The starting design was a 125-residue nanobody set against a helical face of a DUF2218 domain-containing protein from Pseudomonadota. Every structure and binding effect described here was predicted by computation, not measured.

Target: MLTSSARFETQNGSKYMQQLFRHFAHKIEVEVDAHHGRATLGPGPLKMEADASGLSVKVSAEDVRGIIEARYIVDKHLVVFAFRDGFSGFAWSLDETALA

Starting nanobody: QVQLVESGGGSVQAGGSLRLSCAASGQDFFIIKVGWFRQAPGKEREGVAALDVLEDSTYYADSVKGRFTVSLDNAKNTVYLQMNSLKPEDTALYYCAAKIVTYDDDGDVIEEYYWGQGTQVTVSA

Predicted complex (target, then binder):
Amino acid sequence: MLTSSARFETQNGSKYMQQLFRHFAHKIEVEVDAHHGRATLGPGPLKMEADASGLSVKVSAEDVRGIIEARYIVDKHLVVFAFRDGFSGFAWSLDETALA
Amino acid sequence: QVQLVESGGGSVQAGGSLRLSCAASGQDFFIIKVGWFRQAPGKEREGVAALDVLEDSTYYADSVKGRFTVSLDNAKNTVYLQMNSLKPEDTALYYCAAKIVTYDDDGDVIEEYYWGQGTQVTVSA
Repeated sequence: MLTSSARFETQNGSKYMQQLFRHFAHKIEVEVDAHHGRATLGPGPLKMEADASGLSVKVSAEDVRGIIEARYIVDKHLVVFAFRDGFSGFAWSLDETALA
Repeated sequence: QVQLVESGGGSVQAGGSLRLSCAASGQDFFIIKVGWFRQAPGKEREGVAALDVLEDSTYYADSVKGRFTVSLDNAKNTVYLQMNSLKPEDTALYYCAAKIVTYDDDGDVIEEYYWGQGTQVTVSA
């Protein structure tokens, strides 16, 4: 699987993560608490971690198209939920965990 | 706060078309789901069409499938209902409703439903 990661600096990371996962819970199974969130999106696994300084995210998919789709799902929701902090999308990196 | 105002209602003969509009106004809000409802005299209000903006999906009641189309212009924050091949049984007061994200003083997201005042559609035989 390919993996892509990002981080957004905010004092509200836990609030945004929990709001996001609460929204997803209407459609899919999620696990979330104040510091961690996990779900399986259509393209693959989603993981988030929140601390006092921000919100980190990791998405995984079988191919690059799946990575693009997963990034879009996360970004389009957080643009709404993190609007007050000026969130305009993560600065995603494509991680080199390609070998399994 | 957010307000929804419908327009475009009126009278039309059976077989005709109308386009309803619902304009949302306010500060710092996002529309995440929109819908049209209608209520005829003596009947319960029923859902007609809906668009889930975040899921990019639509819903239509069986009675209007193939005749009505819901859409959203995000740039104008305006919801439309295109109604074609109108029938006398489509006569009703039409309301728009939207699930809208706003923010409280602590920066927490608030998801609430907002309703318009309604616009009358009358279809004569």

Residues are numbered sequentially along each chain, not by an antibody scheme. In CDR1, D28 and F30 rested on the target's F83. In CDR2, L54 lay against the target's H77, while E55 and D56 formed salt bridges with its K27 and K76. CDR3 stretched from the target's V80, F83 and R84 across to its K15 and Q19. Each round began from the template, the best design up to that point.

Round 1 made the CDR3 substitution D108N, replacing an aspartate that formed a salt bridge with the target's K15. Predicted affinity rose, and the variant became the template. The asparagine only grazed K15, but the binder's V101 reached the target's F81, and its Y103 traded a hydrogen bond to the V80 backbone for bonds to the F81 and F83 backbones. A better-seated loop may have outweighed the lost charge pair.

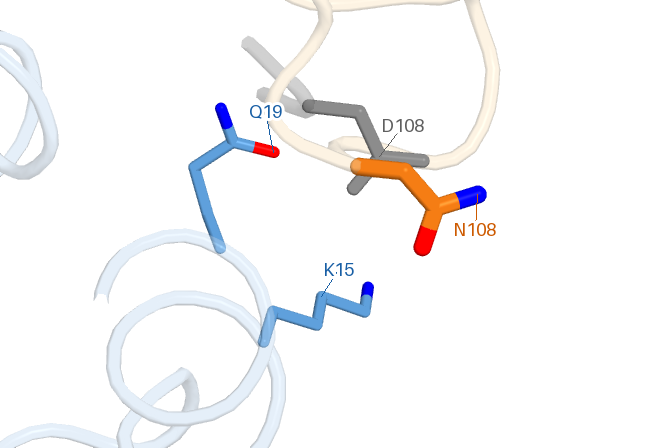
D108N beside the target's K15 and Q19, with the old side chain gray, the new one orange and target residues blue. These views use one predicted model apiece and draw its polar contacts as dashes; a bond that most other predictions lack is treated as absent in the text.

Round 2 tried D106A, at a CDR3 residue whose backbone hydrogen-bonded to the target's K15. Predicted affinity held steady, and the template stayed. Alanine kept the bond, which does not require a particular side chain.

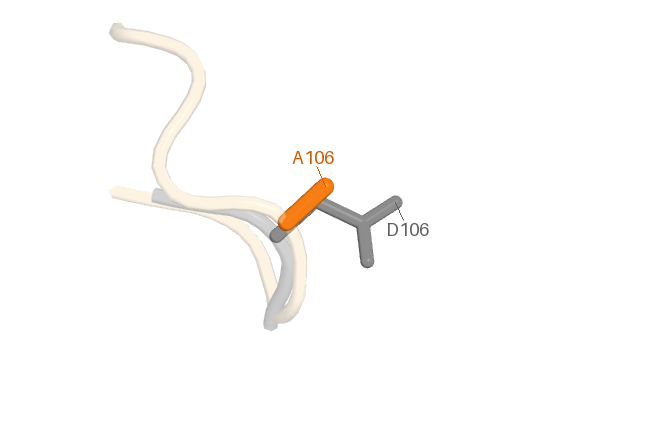
D106A, with no target residue close enough to be drawn.

Round 3 combined L54F and Y103K. The leucine touched the target's H23, H77, V80 and F81, and its backbone bonded to K76. The tyrosine lay against F83 and R84, hydrogen-bonding to their backbones and that of F81. Predicted affinity fell sharply. The variant could not be placed reliably on the target, and either substitution might have been responsible.

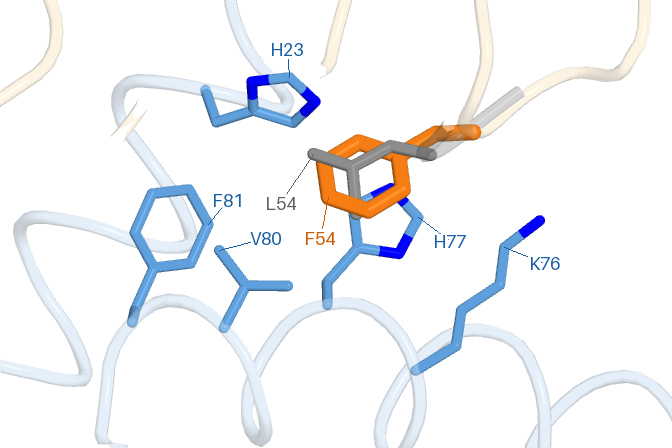
L54F with the target's H23, K76, H77, V80 and F81.

In round 4, L54V changed the same leucine alone. Again there was a large fall in predicted affinity, and no dependable binding arrangement emerged. Valine is shorter and branches next to the backbone, so it probably could not fill the space as leucine had.

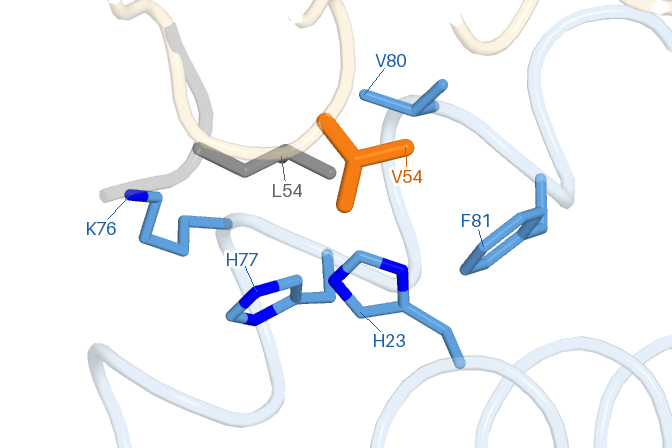
L54V with the target's H23, K76, H77, V80 and F81.

Round 5 introduced D56E, lengthening the CDR2 side chain paired with the target's K76. This raised predicted affinity and was carried forward. Glutamate kept the salt bridge while also touching and hydrogen-bonding to the target's Y72, a partner that the extra methylene apparently brought within reach.

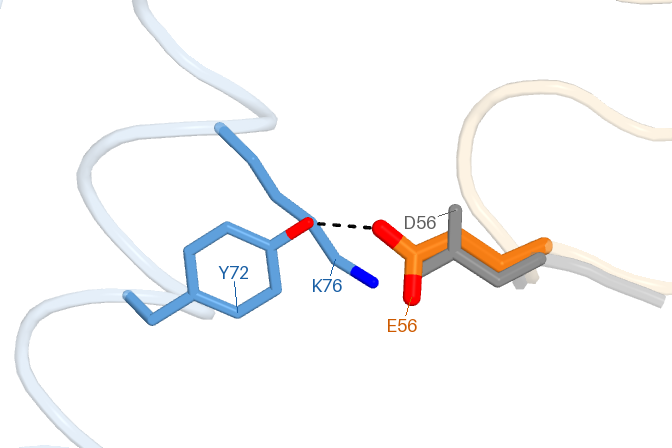
D56E near the target's Y72 and K76.

With Y103F, round 6 removed the hydroxyl from the tyrosine bonded to the target's F81, F83 and R84 backbones. Predicted affinity dropped steeply. The ring still lay against F83 and R84, but the hydrogen bonds vanished. The binder's D28 also lost F83 and R84, and its V109 lost the target's Y16. The hydroxyl seemed to anchor the surrounding interface.

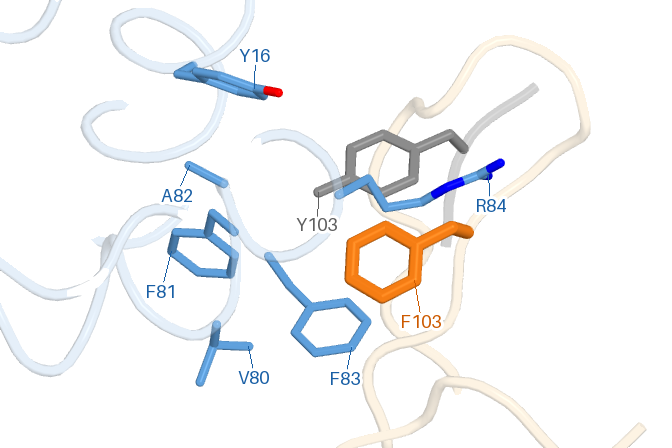
Y103F among the target's Y16 and V80 through R84.

Round 7 tested V109P, where the CDR3 valine touched the target's Y16 and Q19. Predicted affinity rose, giving a new template. Proline kept both contacts and added K15 and F81. Nearby, the binder's N108 settled against K15, and its E111 met F81 and hydrogen-bonded to H23. Proline restricts the backbone and may have held the loop in a shape suited to this surface.

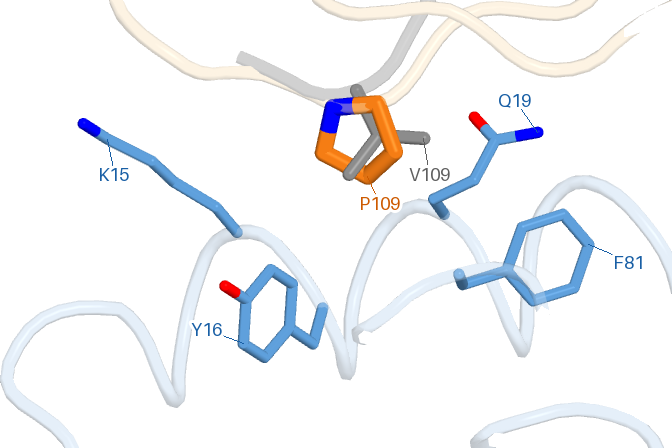
V109P with the target's K15, Y16, Q19 and F81.

Round 8 paired F30M with Y103N. The phenylalanine covered the target's V80 and F83, and the tyrosine held its backbone bonds beside F83 and R84. The pair lowered predicted affinity. Methionine kept both contacts, whereas asparagine touched only R84, and the binder's D28 lost its salt bridge to that arginine. Losing the tyrosine was the likelier cause, although the two effects were not separated.

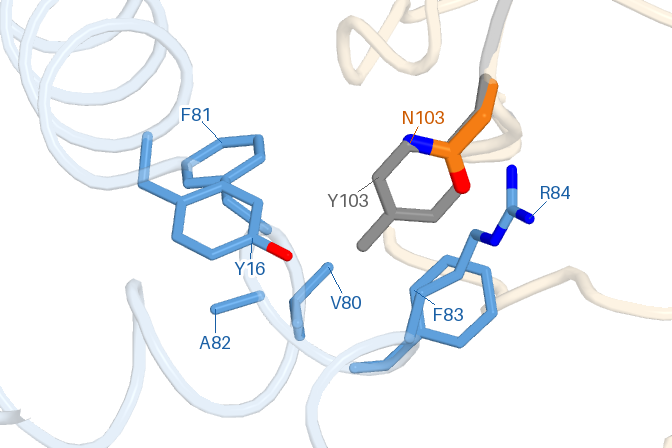
Y103N among the target's Y16 and V80 through R84.

Round 9 made L54I, at a leucine that now touched the target's H77 and bonded through its backbone to K76. Predicted affinity fell. Isoleucine kept these interactions and also pressed against K76 and V80, while the binder's E56 no longer rested on the target's Y72. Branching near the backbone, as in valine, may have fitted poorly despite the added contacts.

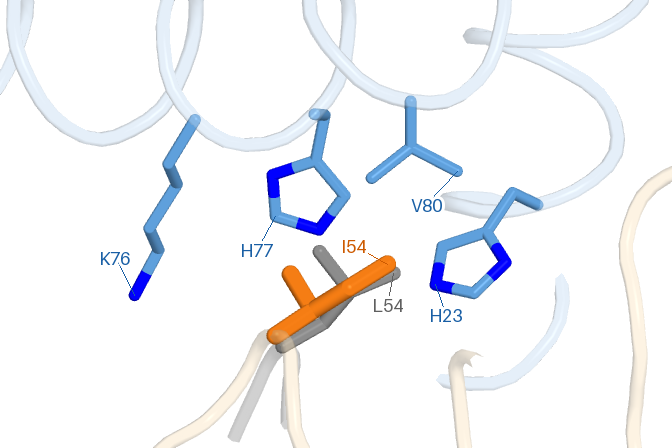
L54I with the target's H23, K76, H77 and V80.

In round 10, I110V shortened a CDR3 residue with no consistent target contact. Predicted affinity was essentially unchanged, and the template was kept. Valine found no partner either.

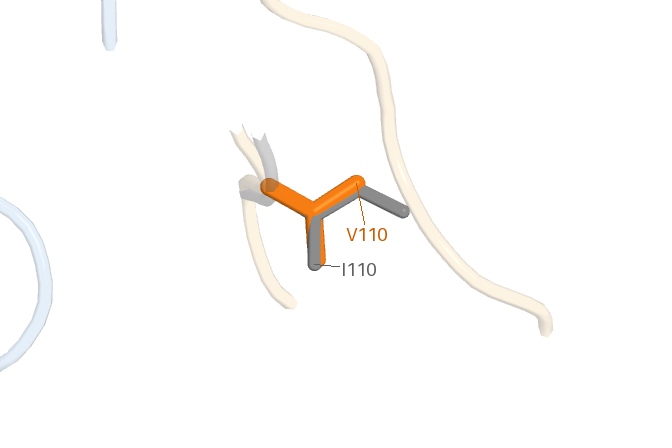
I110V, with no target residue near enough to be shown.

Round 11 tried N108Y at the asparagine lying against the target's K15. The substitution left predicted affinity about level and was not adopted. Tyrosine also touched only K15, suggesting room for a large ring but little for it to gain.

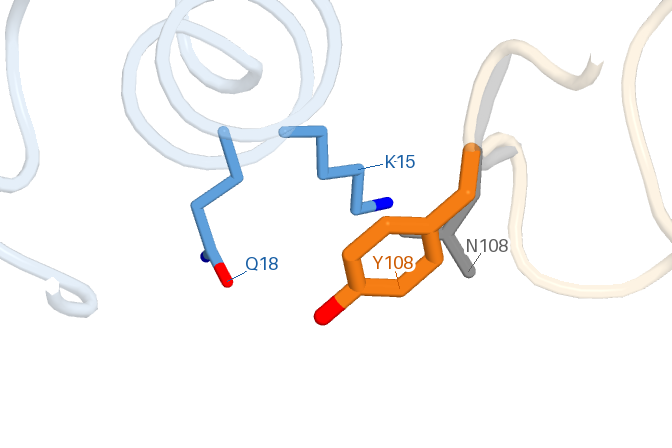
N108Y near the target's K15 and Q18.

Round 12 brought together F30R, at the phenylalanine on the target's V80 and F83, and E112S, at a CDR3 glutamate with no lasting target contact. Predicted affinity rose, and both entered the template. Arginine kept the two contacts, plausibly through its hydrocarbon stem, and serine made none. The binder's L54 gained V80 as its V101 lost it, and Y103 reached the target's Y16. These shifts did not clearly explain the rise, and neither substitution could be credited alone.

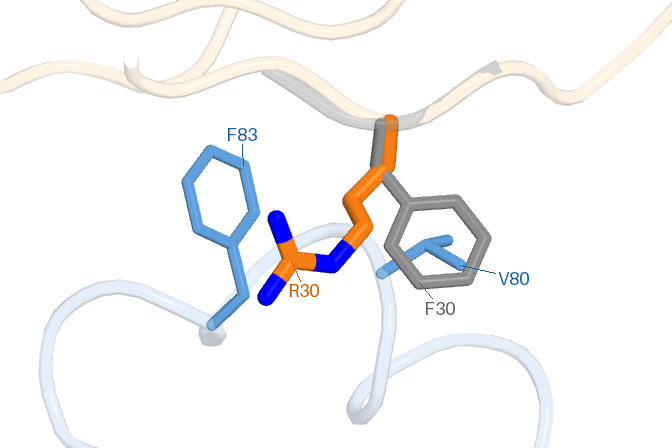
F30R with the target's V80 and F83.

Round 13 made V101F, enlarging a CDR3 residue that touched the target's F81. A fall in predicted affinity followed. The ring reached Q19 and F83 as well, but the binder's Y103 lost its bonds to the F83 and R84 backbones, instead bonding to R84 through its own backbone. The binder's I32 also left V80. The added bulk probably displaced more valuable interactions.

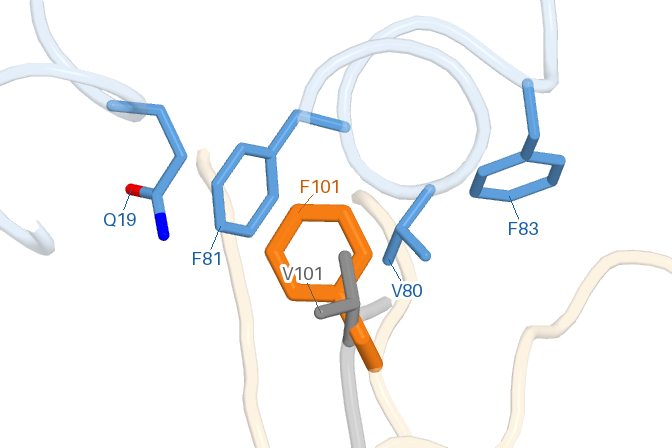
V101F with the target's Q19, V80, F81 and F83.

Round 14 repeated I110V on the newer template, where the isoleucine brushed the target's Q19. Predicted affinity hardly moved, so isoleucine stayed. Valine made no steady contact, and the target's V80 exchanged the binder's L54 for V101. The brush with Q19 apparently mattered little.

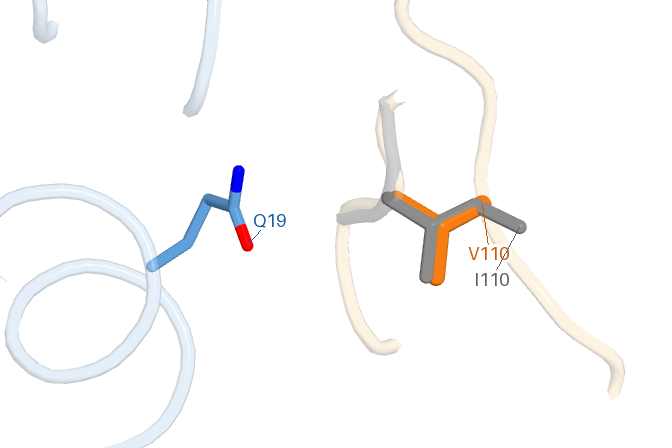
I110V near the target's Q19.

Round 15 tested V101M at the valine beside the target's F81. Predicted affinity fell a long way. Methionine touched V80, F81 and F83, but the binder's I32, Y103 and E111 stopped resting against the target's V80, Y16 and H23, respectively. As with phenylalanine, a larger residue seemed to gain contacts at its neighbors' expense.

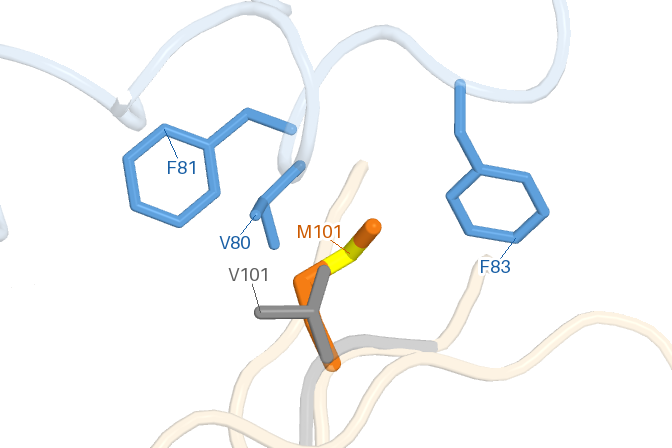
V101M with the target's V80, F81 and F83.

Round 16 introduced L54E, where leucine lay against the target's H77 and V80 and bonded through its backbone to K76. Predicted affinity plunged, and the complex could not be modelled with confidence. Burying a charge in this partly hydrophobic spot was probably costly, even with a lysine nearby.

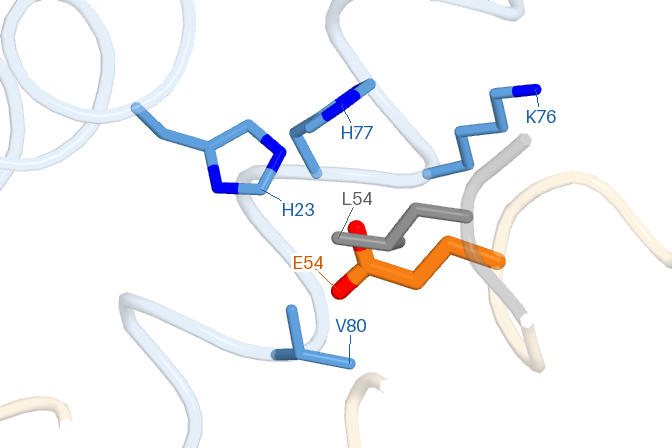
L54E laid onto the earlier design's pose, with the target's H23, K76, H77 and V80.

Round 17 combined Y103F and N108D. The tyrosine touched the target's Y16, F83 and R84 and held its backbone bonds, while the asparagine lay against K15. The fall in predicted affinity was large. Phenylalanine lost the bonds and Y16, and aspartate touched K15 without restoring the original salt bridge. Y103F alone had caused a similar fall, so the missing hydroxyl was probably explanation enough.

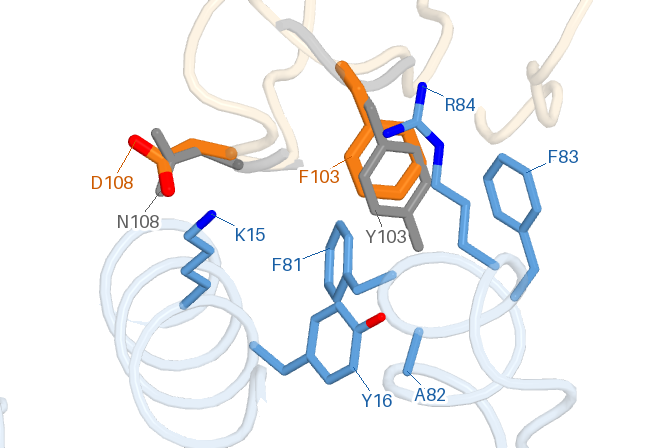
Y103F and N108D with the target's K15, Y16 and F81 through R84.

The best design was the template from round 12, carrying F30R, D56E, N108 in place of D108, V109P and E112S. Its interface was modelled with confidence, and its predicted affinity stood far above the starting design's.

Final nanobody: QVQLVESGGGSVQAGGSLRLSCAASGQDFRIIKVGWFRQAPGKEREGVAALDVLEESTYYADSVKGRFTVSLDNAKNTVYLQMNSLKPEDTALYYCAAKIVTYDDDGNPIESYYWGQGTQVTVSA

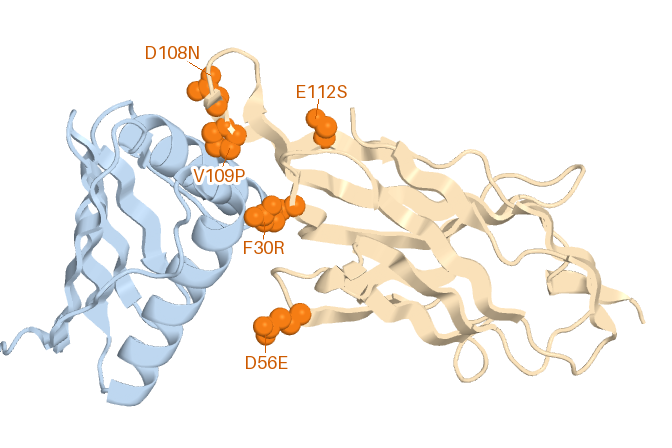
The whole final complex, with the target pale blue, the binder pale orange and the side chains that differ from the start as orange spheres.

Against this target, the predictions favored a tyrosine at binder position 103, with its ring against the target's Y16, F83 and R84 and its hydroxyl available to the backbone around F83. They favored leucine at 54 beside the target's H77 and V80, where even similar hydrophobic residues fared worse, and a compact valine at 101 against F81. Glutamate at 56 suited the target's Y72 and K76, and proline at 109 suited the surface formed by K15, Y16 and Q19.

At binder position 108, neutral asparagine was preferred to aspartate, and tyrosine served about as well as asparagine. Positions 106 and 110 tolerated smaller side chains, while arginine at 30 and serine at 112 were supported only as a pair. The predictions argued against removing the hydroxyl at 103, changing shape or adding charge at 54, and enlarging 101, where extra contacts came with lower predicted affinity.